The starting design was a 90-residue helical minibinder that rested its third helix against a helical face of the target, a phage gp6-like head-tail connector protein from Rhodobacterales. Its second helix and the preceding loop reached toward the target's N-terminal strand.

Target sequence: MIRPSLKVPPALPLVTLEELKVNARIGFDDDDALLQSYLNAAIAHLDGYAGILGRCLVTQTWEQGFVDWCYRLRLPFPDVASATIAYVDADGAEKSVAGSLFEIVEGPMGAEVVFKDDFSEPSLSDDAALPIKISFEAGYGAPGDVPDDITLVVTALARHWFDGQEGLPPQMVMLDKYRFVPV

Starting binder: HKKTFKEVLKELREALREYFEEEDQDGEFEILERELNAIFEMAEKAEKSDPKKMKRQVDALFIVIYALGGDASWFQEYKKELLAILDEEQ

Predicted complex (target, then binder):
């Protein structure tokens, strides 16, 4: 599967700097830039394609390329709320698939785009490396919709690095039940 | 002349922009740009009294770069150069 690309980052941060400071009982402002950077790193460590959970946290838009049609096109993440399908046809024209011609199905393998019986596979450009692109929204929703365990670990990880500690904090084990590993 | 911390950081920003734009990963670069702006702001305020803070800021930046798909080995040369400049200020 080709690496997906992030098209629209989360609109809101999972944890704000102020929320981190309250939760970690940090009453000073002198290190706000550094603390913000470790918070961003902690979120990035967990979130999205390169994150350790194999899923998106706050809802964000990704794009997945495909070489050819399949009855089921597998997406790299679970928790997909919506998708749009674009392709480059044999004449080089950019087209889209009507939303009525497919469904998004959640299963143990993650989200899939499943085409309906009346979908006829258009001819694809031979010149495009990835003539099919699916843009999709994945994640739990707003920051408040993300499981509290994950938010707690983000806070602990940011504080762990801010305190100059090596490796990862013990709270990381709380994430095991959220790991998504597609086959 | 010898490159400053800010000059190397500017080169890194441009290299990251070009890399992520060529890979069709503009969304990832938007995240990185926020982090880069924070480091530029610290560098402009002449926080030389805290080279340890600047080193930690560089470390955090590269965690974010790696997490967003910027794992090319040549980005690590920028990290080495930034850290080397900060070591000279100790």
């Amino acid at each position: 599967m080709i690496r997906p690309s992030l098209k629209v980052p989360p609109a809101l941060p999972l944890v704000t700097l102020e929320e981190l400071k309250v939760n970690a009982r940090i009453g000073f402002d002198d290190d706000d830039a550094l603390l913000q950077s470790y918070l961003n790193a902690a979120i990035a460590h967990l979130d999205g394609y390169a994150g350790i959970l194999g899923r998106c946290l706050v809802t964000q838009t990704w794009e997945q390329g495909f070489v050819d049609w399949c009855y089921r096109l597998r997406l790299p993440f679970p928790d997909v709320a919506s998708a749009t399908i674009a392709y480059v046809d044999a004449d080089g024209a950019e087209k889209s698939v009507a939303g009525s011609l497919f469904e998004i199905v959640e299963g143990p393998m993650g989200a899939e785009v499943v085409f309906k019986d009346d979908f006829s596979e258009p001819s694809l450009s031979d010149d495009a490396a990835l003539p099919i692109k699916i843009s999709f929204e994945a994640g739990y929703g707003a920051p408040g919709d993300v499981p509290d365990d994950i938010t707690l670990v983000v806070t602990a990880l940011a504080r762990h690095w801010f305190d100059g500690q090596e490796g990862l904090p013990p709270q990381m084990v709380m994430l095991d039940k959220y790991r998504f590993v597609p086959v | 002349h010898k490159k400053t911390f800010k000059e190397v950081l500017k080169e890194l920003r441009e290299a990251l922009r070009e890399y992520f734009e060529e890979e069709d990963q503009d969304g990832e670069f938007e995240i990185l740009e926020r982090e880069l702006n924070a480091i530029f702001e610290m560098a402009e305020k002449a926080e030389k009294s805290d080279p340890k803070k600047m080193k930690r800021q560089v470390d955090a930046l590269f965690i974010v770069i790696y997490a967003l798909g910027g794992d090319a080995s040549w980005f690590q040369e920028y990290k080495k150069e930034l850290l080397a400049i900060l070591d000279e200020e100790q």

All structures and binding outcomes here were computed, and none was measured in an assay.

The first mutant was p.Asp24Asn/p.Arg56Ile. Binder Asp24 had formed salt bridges with target Lys7 and Lys133, while Arg56 lay against target Leu34, Tyr38 and Phe162 and hydrogen-bonded to the backbone of Trp161 and Phe162. The calculation strongly disfavored the pair. No reliable pose emerged, and either the lost charge or the shorter, branched isoleucine could have been responsible.

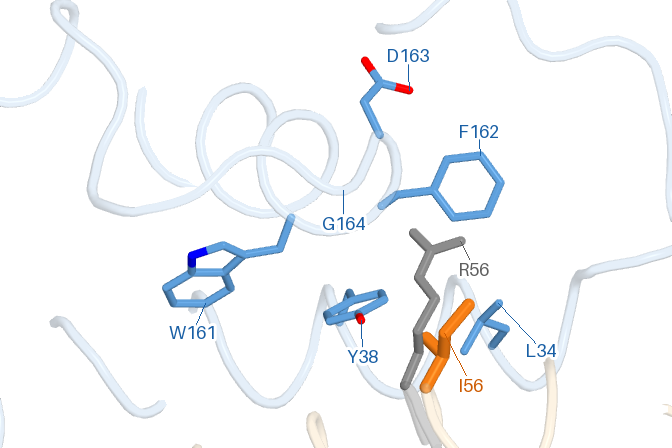
Binder p.Arg56Ile near target Leu34, Tyr38 and Phe162, with the old side chain gray, the new one orange and target residues blue. In every panel, a dashed line is a polar contact in that particular model; the text goes by what most predictions agree on, which may be fewer bonds.

In p.Ile63Trp/p.Ala67Trp, the original isoleucine had touched target Ala41 and Trp161, and the alanine target Ala44. This mutant ranked far lower. Its placement was uncertain, perhaps because two indole rings were too bulky for closely apposed helices.

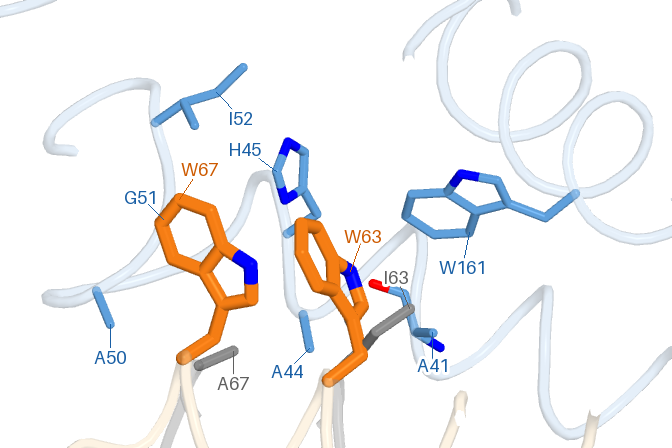
Binder p.Ile63Trp/p.Ala67Trp, laid onto the earlier pose, with target Ala41, Ala44 and Trp161.

Next, p.Thr4Lys/p.Arg56Lys changed a binder threonine with no lasting target contact and the arginine beside target Tyr38. The pair was predicted to be neutral. Lys4 stayed off the interface, while Lys56 retained target Leu34, Tyr38 and the backbone bond to Phe162, suggesting that another long, flexible chain could serve.

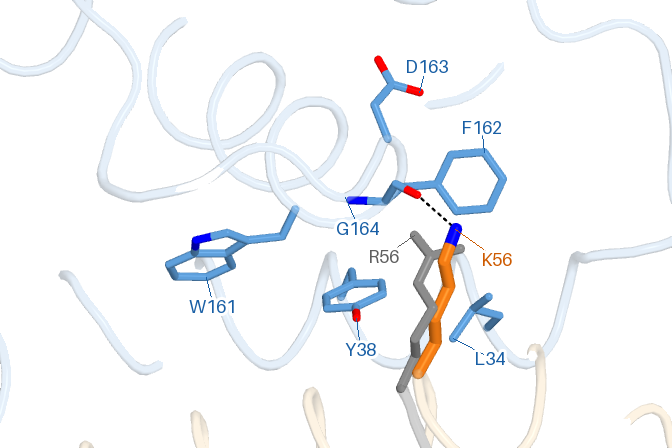
Binder p.Arg56Lys with target Leu34, Tyr38 and Phe162.

Mutant p.Arg56Ser/p.Leu68Asp replaced that same arginine and a binder leucine whose backbone bonded to target Arg3. It was expected to reduce affinity sharply. The complex could not be modelled dependably; serine may have left the hydrophobic patch uncovered, though the aspartate could also have contributed.

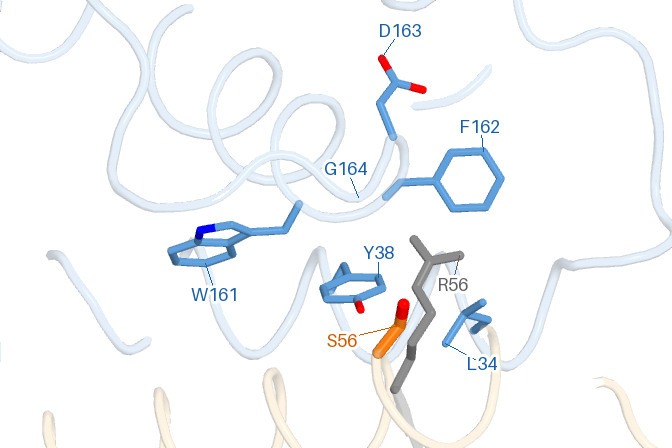
Binder p.Arg56Ser with target Leu34, Tyr38 and Phe162.

With p.Glu28Gln/p.Gln57Met, two polar positions changed. Binder Glu28 had paired with target Arg3 and bonded to the Leu6 backbone, and Gln57 had bonded to target Ala33 and Ser37. The ranking hardly moved. Gln28 still touched target Leu6, Met57 rested against Ala33 and Leu34, and binder Gln25 gained a bond to target Pro4, possibly offsetting the lost polar contacts.

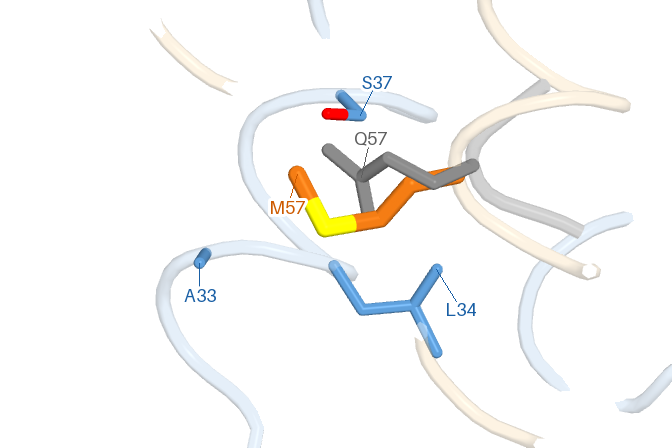
Binder p.Gln57Met with target Ala33, Leu34 and Ser37.

The mutations p.Glu28Met/p.Arg56Trp removed the binder's partner for target Arg3 and its arginine over target Phe162. Together they were predicted to impair binding. Met28 met target Leu6 and Trp62, but Trp56 no longer reached Phe162. A rigid ring may have fitted poorly, although the lost salt bridge was another candidate.

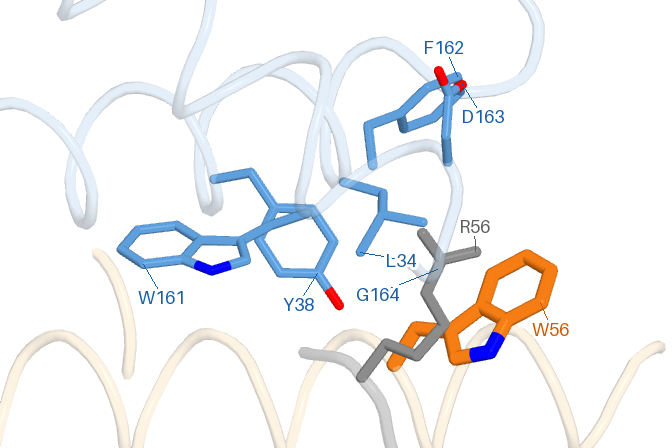
Binder p.Arg56Trp with target Leu34, Tyr38 and Phe162.

In p.Glu35Leu/p.Ala60Lys, the glutamate had hydrogen-bonded to target Ser37 and Asn40, and the alanine had nestled against Ser37 and Tyr38. The combination was predicted to be highly deleterious. No trustworthy pose resulted; leucine could not supply those bonds, and lysine probably needed more room than the site offered.

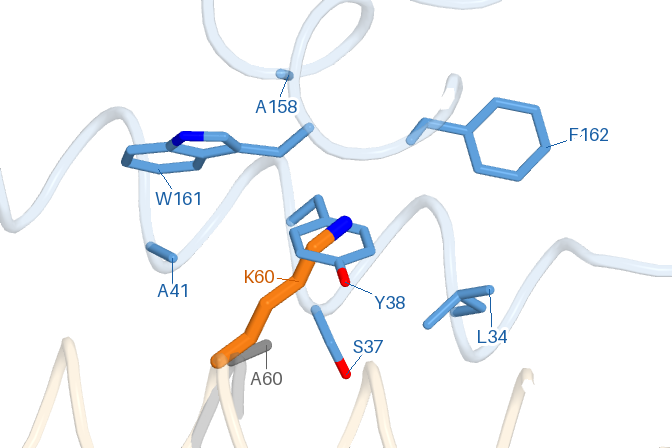
Binder p.Ala60Lys, laid onto the earlier pose, with target Ser37, Tyr38 and Ala41.

Then p.Gln25Glu/p.Ala60Asp placed acids where binder Gln25 had touched target Ser5 and Ala60 had faced target Ser37 and Tyr38. It ranked much lower. The binding geometry was unresolved, and burying a charge at position 60 was a plausible, though not isolated, cause.

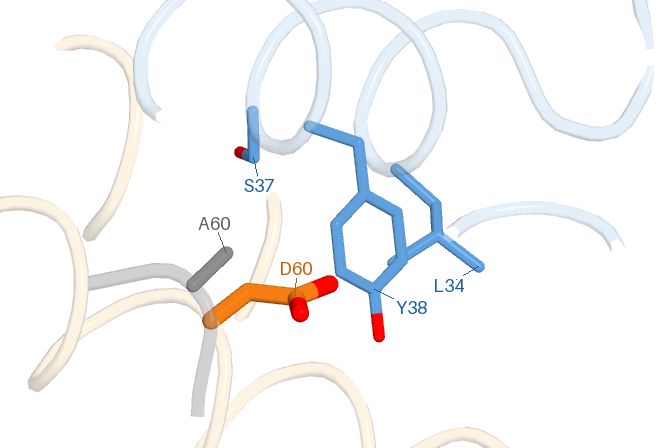
Binder p.Ala60Asp, laid onto the earlier pose, with target Leu34, Ser37 and Tyr38.

Mutant p.Ile63Thr/p.Leu68Asp altered the binder residues beside target Ala41 and Trp161 and beside Arg3, respectively. The calculation disfavored it. Again the pose was doubtful, perhaps because both mutations stripped hydrophobic surface from the third helix.

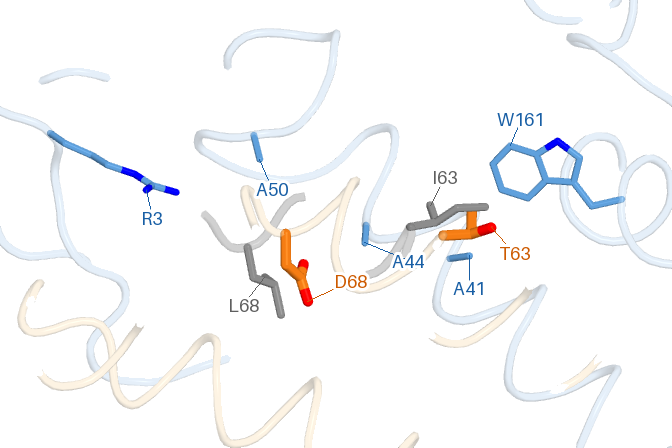
Binder p.Ile63Thr/p.Leu68Asp with target Arg3, Ala41 and Trp161.

The single mutation p.Glu35Asn shortened the binder side chain that bonded to target Ser37 and Asn40. It was predicted to improve binding greatly and became the running best. Asn35 kept the bond to Asn40 and now engaged the backbone of Ser37. A compact, neutral amide, able to donate as well as accept hydrogen bonds, apparently suited this spot.

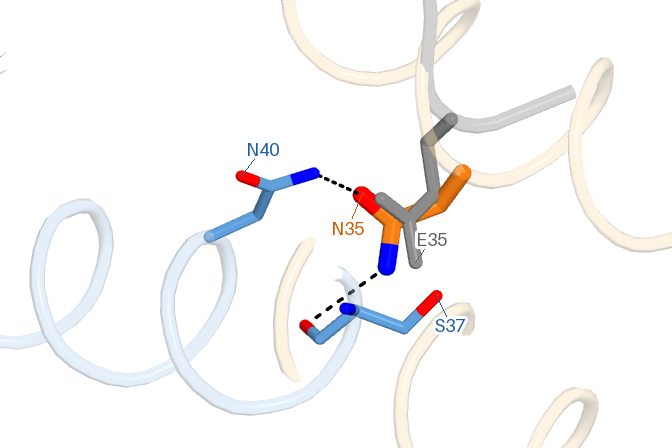
Binder p.Glu35Asn with target Ser37 and Asn40.

On that background, p.Glu28Ser/p.Asp59Leu replaced the glutamate at target Arg3 and Leu6 and an aspartate bonded to target Tyr38. A large reduction in affinity was expected. Ser28 merely grazed target Ala50, Leu59 found no stable partner, and the binder shifted, losing the backbone bond between its Gly27 and target Leu6. Either lost side chain might have helped hold the pose.

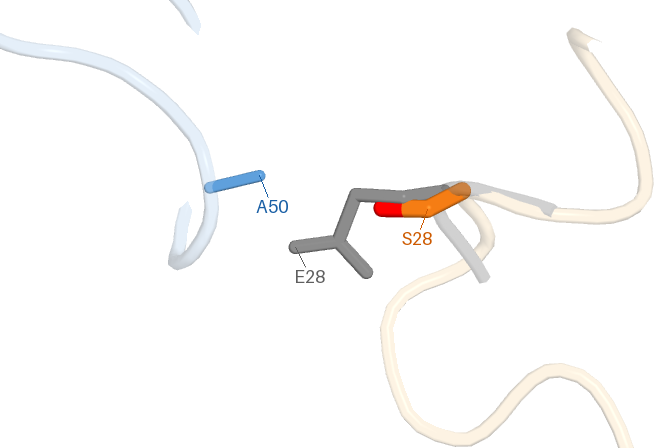
Binder p.Glu28Ser near target Ala50, with the old binder laid onto the new pose.

In p.Glu28Arg/p.Glu30Gln, the glutamate paired with target Arg3 reversed its charge, and one that brushed target Pro9 became neutral. This ranked lower than the running best. Arg28 turned toward target Ala44 and Ala50, Gln30 made no persistent contact, and binder Asn35 lost its bond to Ser37. Repulsion from Arg3 may have pushed the new arginine away from Leu6.

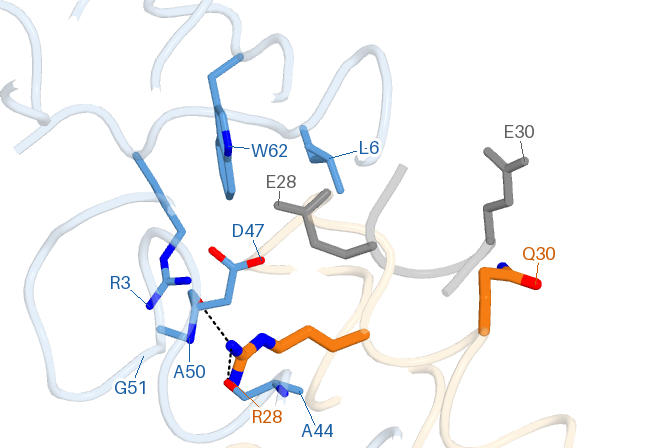
Binder p.Glu28Arg/p.Glu30Gln with target Arg3, Leu6, Ala44 and Ala50.

Next came p.Gln25Asn/p.Arg56Met. Binder Gln25 was by then touching target Arg3, and Arg56 still covered target Leu34, Tyr38 and Phe162. The calculation favored the pair, making it the running best. Asn25 touched target Ser5 and bonded to the Leu6 backbone, while Met56 kept all three hydrophobic partners without arginine's bonds to Trp161 and Phe162. Flexible reach seemed to matter more than charge there, although the credit could not be divided.

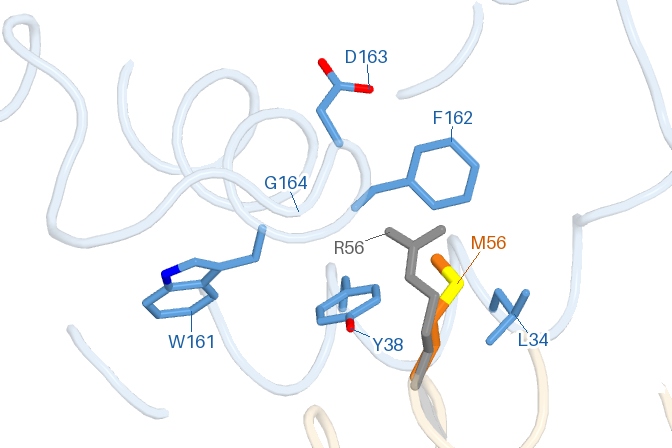
Binder p.Arg56Met with target Leu34, Tyr38 and Phe162.

Mutant p.Ala67Gly/p.Lys80Asp removed a binder methyl group facing target Ala44 and changed a fourth-helix lysine outside the interface. It was expected to enhance affinity, and both mutations were carried forward. Gly67 lightly touched target Ala44, Asp47, Ala50 and Gly51, while Asp80 stayed clear. In the binder's loop, Glu23 paired with target Lys133 and Asn25 bonded to Ser5, as Asp24 let go of Lys7. Glycine may have allowed a closer fit, but the contacts did not establish that.

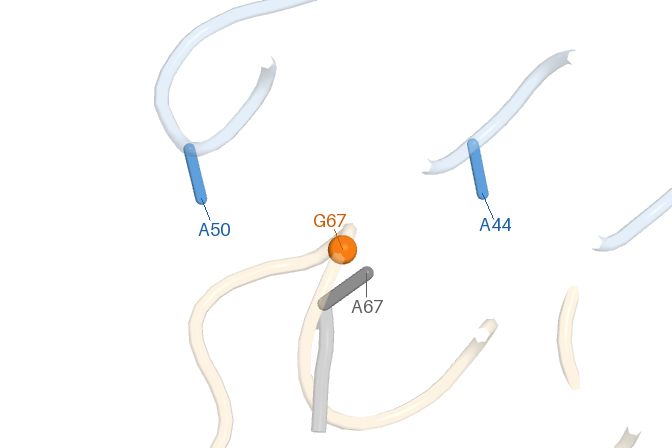
Binder p.Ala67Gly with target Ala44 and Ala50.

With p.Asn25Ser, the binder gave up an amide that bonded to target Ser5 and Glu63 and lay against Lys7. The change was predicted to be neutral. Ser25 only skimmed target Ser5, Leu6 and Lys7, so those hydrogen bonds appeared dispensable. Asn25 was retained.

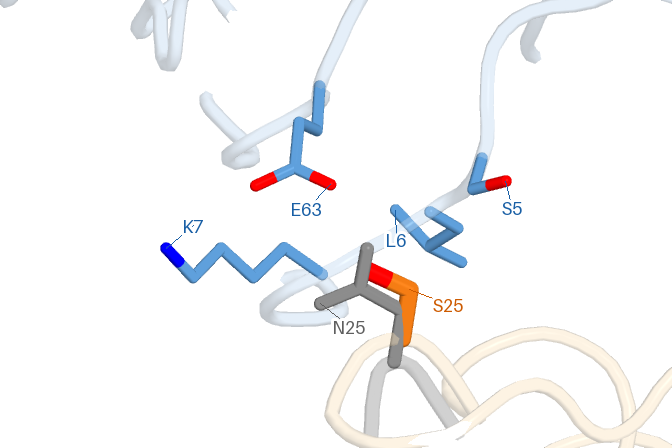
Binder p.Asn25Ser with target Ser5, Leu6, Lys7 and Glu63.

In p.Gly27Ala/p.Val64Gln, the glycine had made a backbone bond to target Leu6, and the valine had sat against target Asn40, Ala41 and Ala44. The pair was predicted to be deleterious. Ala27 touched Leu6 without that bond, and Gln64 met its three neighbors only faintly. The added methyl may have disturbed the backbone pairing, or the polar glutamine may have loosened the helix contact.

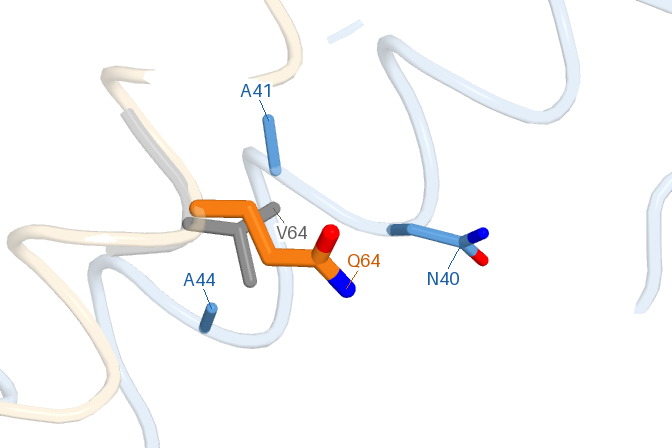
Binder p.Val64Gln with target Asn40, Ala41 and Ala44.

Mutation p.Ile63Trp, now alone, enlarged the binder residue touching target Ala41 and Trp161. It was predicted to impair binding severely. Trp63 kept Trp161 but lost Ala41, and distant bonds to target Leu6, Glu63 and Lys133 disappeared, though binder Glu28 regained Arg3. The ring was probably too large to let the helix seat properly.

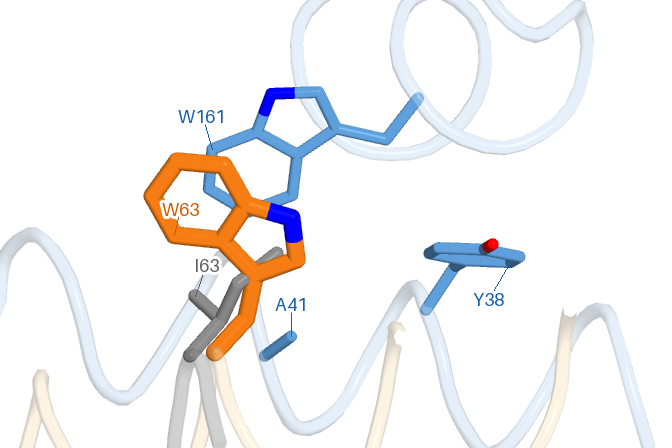
Binder p.Ile63Trp with target Tyr38, Ala41 and Trp161.

The best design overall was p.Gln25Asn/p.Glu35Asn/p.Arg56Met/p.Ala67Gly/p.Lys80Asp, which ranked far higher than the start and had a confidently predicted interface.

Final binder: HKKTFKEVLKELREALREYFEEEDNDGEFEILERNLNAIFEMAEKAEKSDPKKMKMQVDALFIVIYGLGGDASWFQEYKDELLAILDEEQ

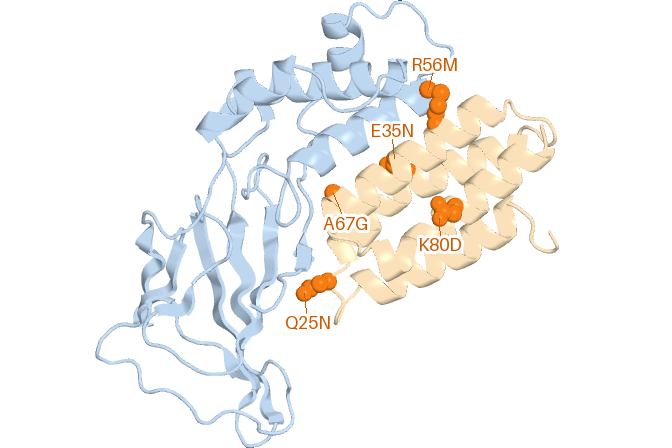
The final complex, with the target pale blue, the binder pale orange and side chains that differ from the start as orange spheres.

For this target, the predictions favored a close-fitting third helix: a long, flexible side chain such as methionine at binder position 56 over target Leu34, Tyr38 and Phe162, alanine at 60, medium-sized aliphatic residues at 63 and 64 against target Ala41, and a very small residue at 67. The clearest single gain was a short neutral amide at binder position 35, facing target Ser37 and Asn40. At the target's N-terminal strand, the favored designs kept binder Gly27 and a glutamate at 28 against Leu6, with glutamine apparently tolerated at 28 and some latitude at 25.

The calculations argued most directly against tryptophan at binder position 63. Evidence from paired mutations also cautioned against charge at 60, aspartate at 68, short or rigid side chains at 56, polar replacements at 63 and 64, and serine, methionine or arginine at 28.